# Fitting a minibinder to the surface of YbcJ

A helical leucine offers a hydrophobic foothold among charged residues and loops on YbcJ, a putative RNA-binding protein from Escherichia coli. This protein is the target for an 82-residue minibinder. None of the binders here has been made or tested, and their structures and binding effects are all computed.

Target sequence: MATFSLGKHPHVELCDLLKLEGWSESGAQAKIAIAEGQVKVDGAVETRKRCKIVAGQTVSFAGHSVQVVA

Starting binder: LFEEVHELIKKGDKESIEEAAWVFLVNVEDDIKNEEDLEKAIFFAEVLIRALKNTKSPKMKRRRRVIKRLYRRFKRELRRLQ

Here is the predicted structure of the unmutated complex.
């Protein structure tokens, strides 16, 4: 499984993770995809676009998946 | 935004450039409010694309590609204002 490194950041907002990974064309499209229930966190649909994602969690969208690490 | 990105780029070390890319990608779309901001966004996107040209990090290669996509979009938007 691919990884997403937080580096020195304590968390990343879900919509920002999609932007940083390039899984969406824009921040607006990332927010829409989340609101429409297309994104999962730890296997469960997450609709809060600014949900804080921390190390240990897994995010998936449109066939892409990453495990978030420190 | 642009002052923070500028300062990070000026430091020039690998970690600072990577942080500049993160800060830029997370914030730039929300911080463009006028043509001047759009011009700054284009300028800093170009600088970051060049700064990351020879990165060996798969993570940073991916972020460079995302920055390039934004750069092309911003240039299209600027042309529509002229």

That leucine is the target's Leu20. From binder helix 2, Trp22, Leu25 and Val26 lie against it, flanked by polar contacts from Glu19 and Glu29. From helix 4, Arg63 also meets the leucine, while Arg62, Val66 and Arg69 follow the stretch of target just beyond it.

## 1. Leucine 25 to isoleucine

Mutating leucine 25 to isoleucine is predicted to benefit binding relative to the starting design. This helix 2 position keeps its contact with target Leu20 and now also rests against Lys19. The two side chains are equally large, so the earlier branch of isoleucine probably fits this surface better. The variant becomes the running best.

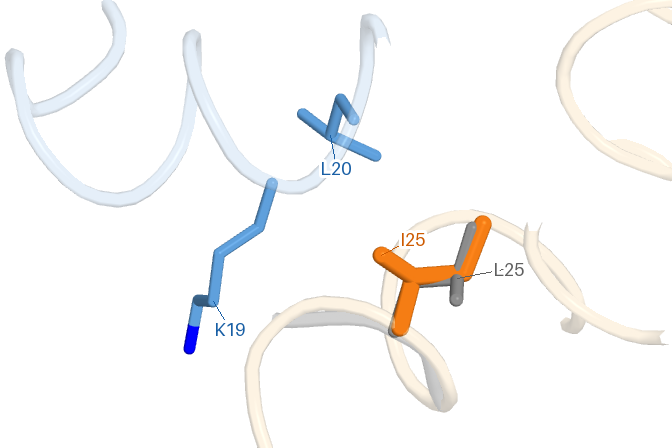
Leucine 25 to isoleucine beside target Lys19 and Leu20, with the old side chain gray, the new one orange and the target's residues blue. Throughout, dashed lines are the polar contacts of just the one model drawn; the discussion ignores those that don't recur across predictions.

## 2. Arginine 69 to leucine

Modelling arginine 69 to leucine suggests poorer binding. In the running best, this helix 4 arginine hydrogen-bonds to the backbone of target Gly22 and Ser24 and forms a salt bridge with Glu25. Leucine has neither the charge nor the donors for that job, and it finds no lasting contact. Arg69 stays.

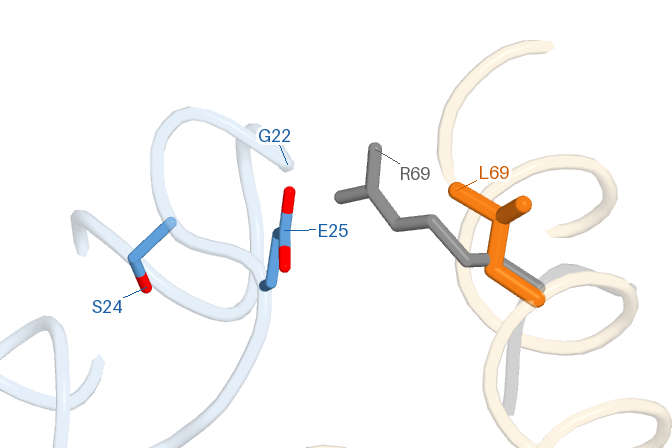
Arginine 69 to leucine, with target Gly22, Ser24 and Glu25.

## 3. Tryptophan 22 to serine

With tryptophan 22 to serine, predicted binding worsens greatly. The indole extends from helix 2 across target Phe4, His9, Val12 and Leu20, whereas serine only grazes Leu20, presumably leaving the patch uncovered. Elsewhere, binder Asp30 gains salt bridges, but Glu19 slips off target Lys8 and Arg69 loses its bridge to target Glu25. Trp22 is retained.

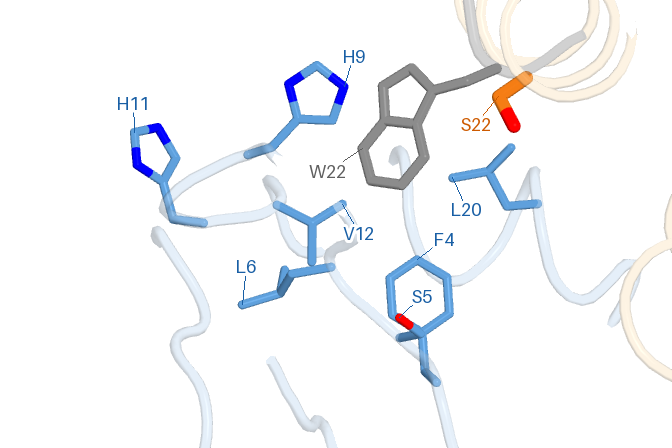
Tryptophan 22 to serine, with target residues including Phe4, His9, Val12 and Leu20.

## 4. Positions 30, 46 and 59

Together, aspartate 30 to glutamate, glutamate 46 to arginine and lysine 59 to glutamine are a slight predicted gain for binding. On helix 2, the longer Glu30 forms a salt bridge with target Lys31, where aspartate has no stable partner. On helix 4, Gln59 turns a glancing touch on target Ser5 into packing and a backbone hydrogen bond. Position 46, on helix 3, remains out of contact. The credit cannot be divided, and all three mutations enter the running best.

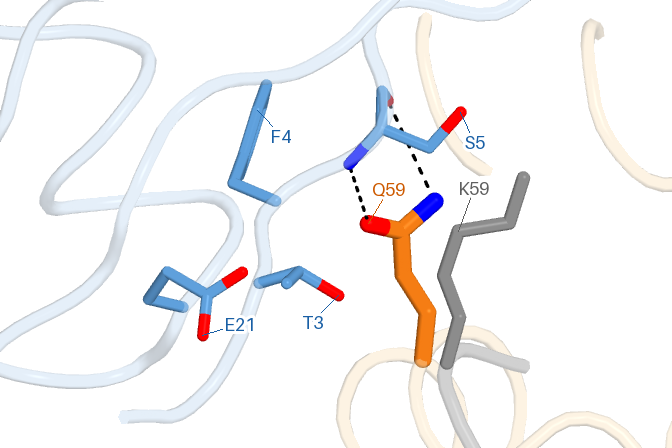
Lysine 59 to glutamine, with target Thr3, Phe4, Ser5 and Glu21.

## 5. Positions 22, 59 and 63

Combining tryptophan 22 to glutamine, glutamine 59 to tyrosine and arginine 63 to phenylalanine is expected to be strongly detrimental to binding. Tyr59 lies along target Thr3 to Ser5, hydrogen-bonding to Thr3 instead of Ser5, and Phe63 adds a contact with target Phe4. Gln22, however, keeps only Leu20 of the tryptophan's partners. That loss plausibly dominates, though it is not isolated here. The running best stands.

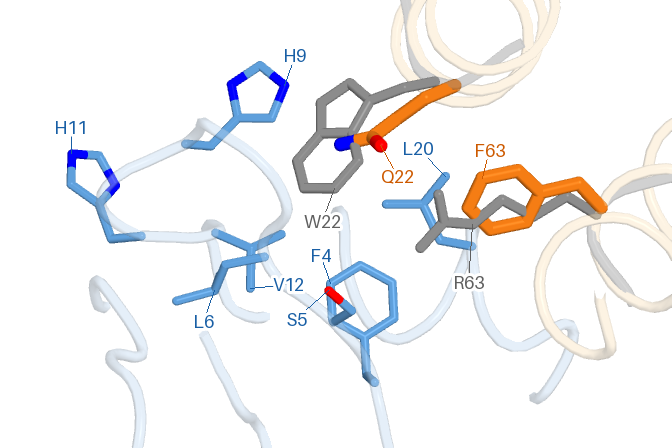
Tryptophan 22 to glutamine and arginine 63 to phenylalanine, near target Phe4, His9, Val12 and Leu20.

## 6. Positions 19, 22 and 66

Assessing glutamate 19 to glutamine, tryptophan 22 to glycine and valine 66 to glycine suggests far poorer computed binding. The mutations alter the hydrogen-bond partner of target His9, delete the indole and remove a light touch near target Gly22. Glycine also tends to loosen helices. The binder can no longer be placed reliably, so there are no new contacts to interpret, and the variant is dropped.

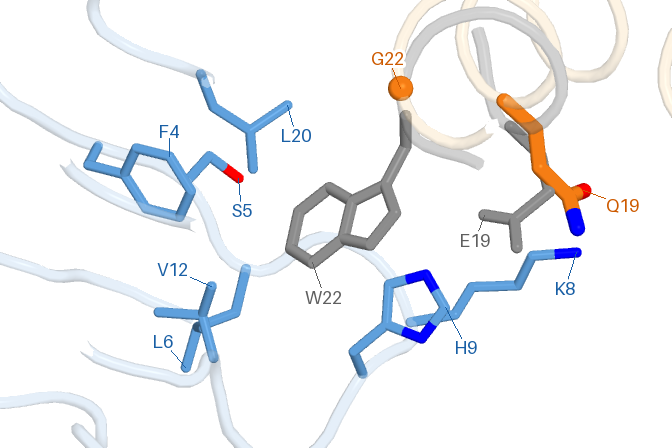
Tryptophan 22 to glycine and glutamate 19 to glutamine, near target Phe4, Lys8, His9 and Leu20.

## 7. Glutamate 77 to lysine

With glutamate 77 to lysine, predicted binding holds about level. Neither side chain at this helix 4 position engages the target, which may be why reversing the charge matters little. Glu77 remains.

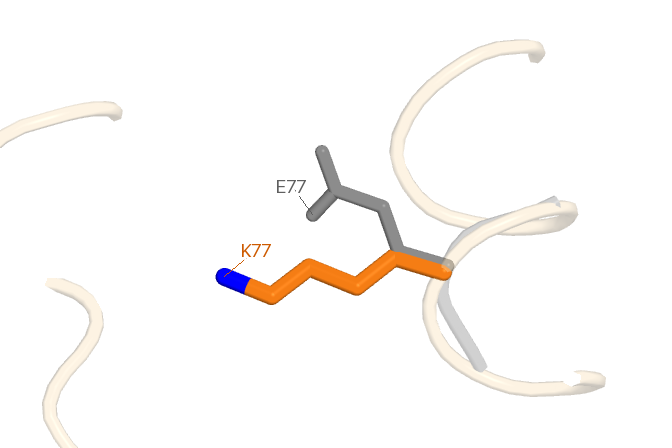
Glutamate 77 to lysine, with no target residue near enough to draw.

## 8. Positions 22, 25 and 26

Tryptophan 22 to leucine, isoleucine 25 to tryptophan and valine 26 to tyrosine are jointly a large loss for modelled binding. In the running best, these helix 2 residues cluster around target Leu20, and Val26 also meets target Asp16 and Lys19. Shrinking one while enlarging its neighbours may spoil that fit, but no dependable bound structure emerges to check the idea. None is kept.

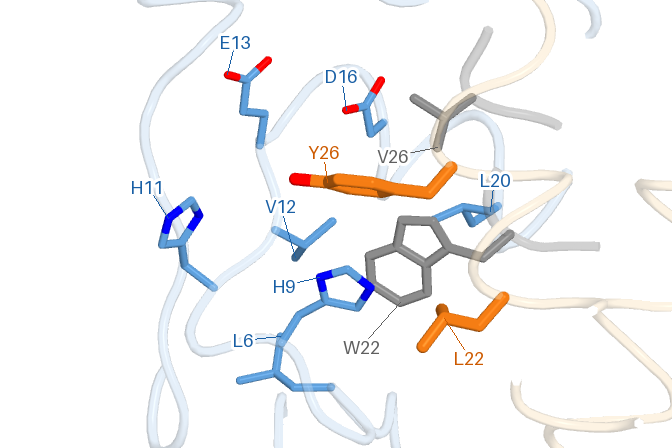
Tryptophan 22 to leucine and valine 26 to tyrosine, near target His9, Val12, Asp16 and Leu20.

## 9. Arginine 63 to isoleucine

Relative to the running best, arginine 63 to isoleucine is expected to benefit binding. Both residues lean from helix 4 onto target Leu20, but isoleucine does so without bringing a charge, which probably suits a hydrophobic partner. Nearby, binder Gln59 now packs against target Phe4, and binder Arg62 against target Glu21. Ile63 is carried forward.

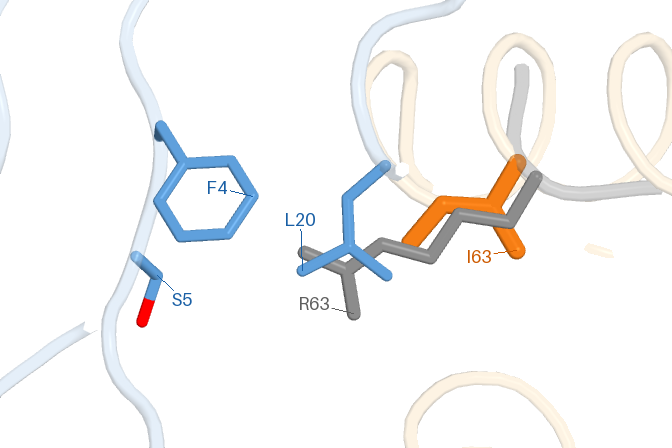
Arginine 63 to isoleucine, with target Phe4, Ser5 and Leu20.

## 10. Positions 22, 25 and 27

Modelling tryptophan 22 to tyrosine, isoleucine 25 to valine and asparagine 27 to glycine suggests essentially unchanged binding. Trp22 by now touches target Leu6 as well as Phe4, His9, Val12 and Leu20, and tyrosine keeps only His9 and Leu20. Val25 preserves the contacts with target Lys19 and Leu20, while position 27 stays unengaged. A smaller ring that still spans His9 and Leu20 may be enough in this combination. The running best is unchanged.

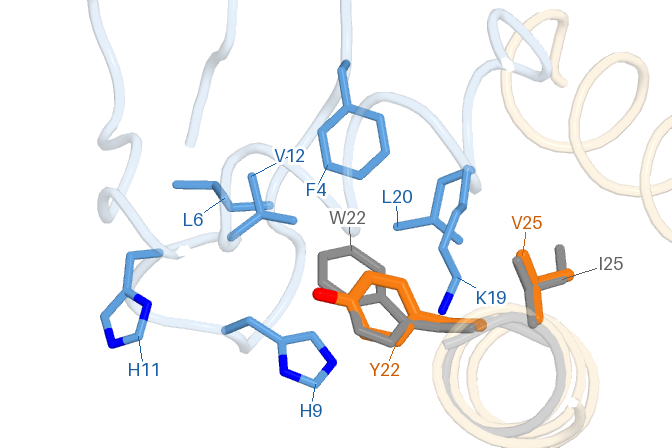
Tryptophan 22 to tyrosine and isoleucine 25 to valine, near target Phe4, His9, Lys19 and Leu20.

## 11. Glutamate 29 to aspartate

For glutamate 29 to aspartate, the prediction is that binding roughly holds. Glu29, on helix 2, rests on target Ser26 and hydrogen-bonds to the backbone of Gly27, while the shorter aspartate merely brushes them. Binder Arg69 and Arg73 also lose hydrogen bonds to the target's backbone, though Arg69 gains packing on target Gly22. The contacts do not explain why so little is lost overall. Glu29 stays.

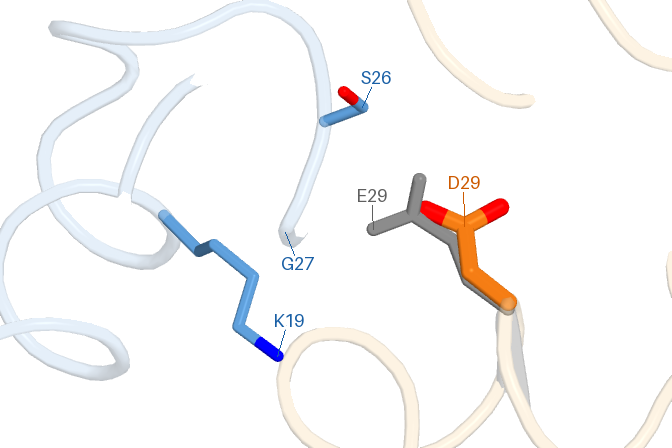
Glutamate 29 to aspartate, with target Lys19, Ser26 and Gly27.

## 12. Positions 44, 51 and 63

Phenylalanine 44 to tyrosine, alanine 51 to leucine and isoleucine 63 to arginine amount to a predicted loss for binding. Positions 44 and 51, on helix 3, make no lasting target contact before or after. Arg63 still meets target Leu20, but the packing gained in variant 9 disappears, and Trp22 loses target Leu6. This mirror image points to the arginine, although the helix 3 mutations may contribute. All three are set aside.

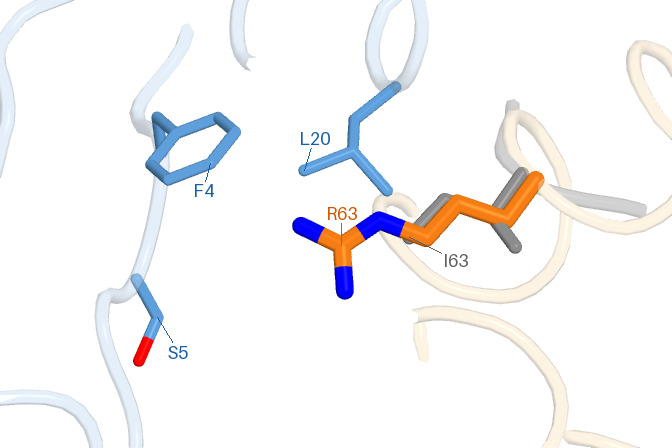
Isoleucine 63 to arginine, with target Phe4, Ser5 and Leu20.

## 13. Histidine 6 to phenylalanine

Histidine 6 to phenylalanine is expected to be about neutral for binding. Neither ring reaches the target from helix 1. Binder Arg69 picks up packing against target Gyp22's position in the loop without evident benefit, and the binder keeps His6.

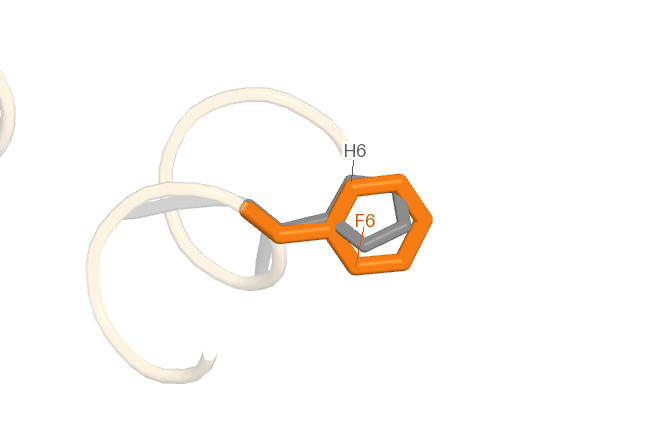
Histidine 6 to phenylalanine, with no target residue close enough to show.

## 14. Lysine 10 to glutamate

Modelling lysine 10 to glutamate suggests much the same binding. This charge reversal also sits on helix 1, where it neither makes nor breaks a contact with the target. Lys10 remains.

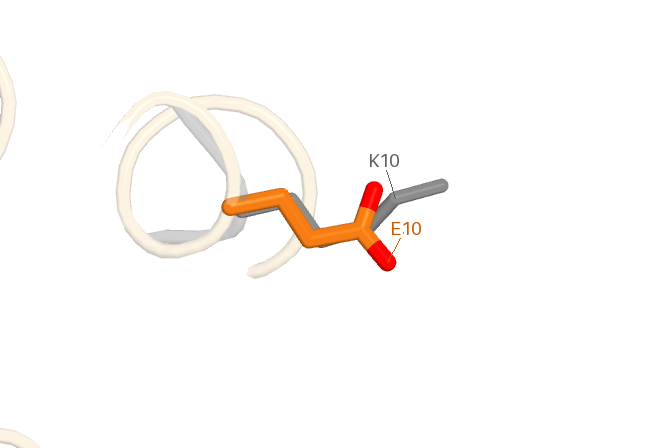
Lysine 10 to glutamate, with no target residue within drawing distance.

## 15. Tryptophan 22 to arginine

With tryptophan 22 to arginine, computed binding holds approximately steady. Like tyrosine, arginine keeps target His9 and Leu20 while giving up Phe4, Leu6 and Val12. Its long chain and flat guanidinium group may stand in for a ring, reaching His9 where serine and glutamine do not. Those two appear in earlier backgrounds, however, so the comparison is imperfect. Trp22 stays in the running best.

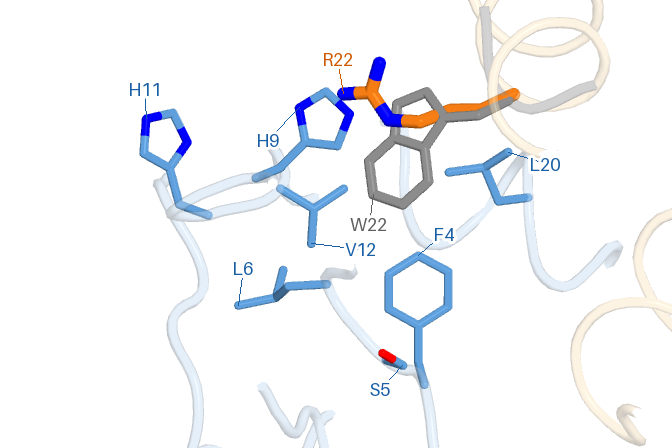
Tryptophan 22 to arginine, near target Phe4, Leu6, His9, Val12 and Leu20.

## 16. Valine 66 to arginine

Valine 66 to arginine is a slight loss for predicted binding. From helix 4, valine only skims target Lys19 through Gly22. Arginine settles on Gly22 and hydrogen-bonds to the backbone of target Lys19 and Glu25, but binder Arg69 loses its bond to target Ser24. The two arginines, about a turn apart, may compete for the same loop. Val66 is retained.

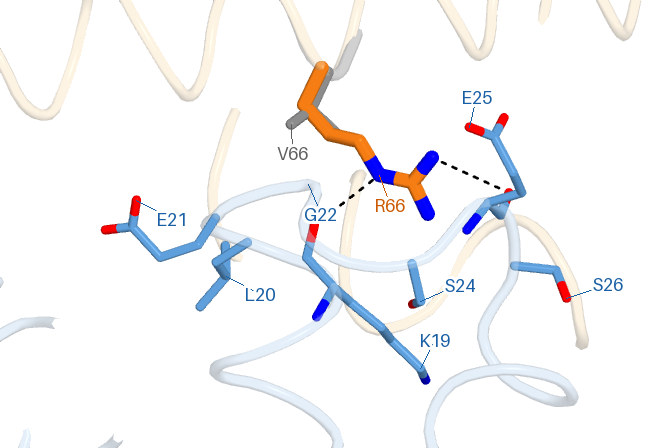
Valine 66 to arginine, near target Lys19, Gly22, Ser24 and Glu25.

## The final design and what YbcJ asks of a binder

The best design overall is variant 9, which carries Ile25, Glu30, Arg46, Gln59 and Ile63. It is predicted to bind far better than the start, and its interface is modelled with confidence.

Final binder: LFEEVHELIKKGDKESIEEAAWVFIVNVEEDIKNEEDLEKAIFFARVLIRALKNTKSPQMKRIRRVIKRLYRRFKRELRRLQ

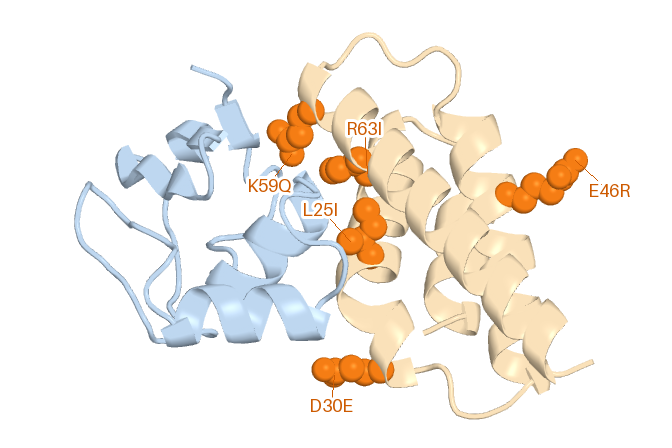
The whole final complex, with the target pale blue, the binder pale orange and the side chains that differ from the start as orange spheres.

The predictions favor a hydrophobic cluster around target Leu20, built from binder helices 2 and 4. Isoleucine suits positions 25 and 63, alongside Val26. Position 22 appears to need a large, flat-ended side chain spanning target His9 and Leu20: tryptophan covers the most, although arginine and, in one combination, tyrosine do about as well.

Around that cluster, they favor polar side chains. Arg69 has the clearest support, pairing with target Glu25 and the neighbouring backbone. Glu30 facing target Lys31 and Gln59 facing target Ser5 belong to a set that helps slightly. Binder Glu19, Glu29, Arg62 and Arg73 complete the rim, with position 29 tolerating a shorter acid, while the mutations at outlying positions 6, 10 and 77 make little difference.

The predictions argue against a small residue at binder position 22, leucine at 69, arginine at 63 and, more mildly, arginine at 66. They also disfavor shrinking position 22 while loading 25 and 26 with bulky rings.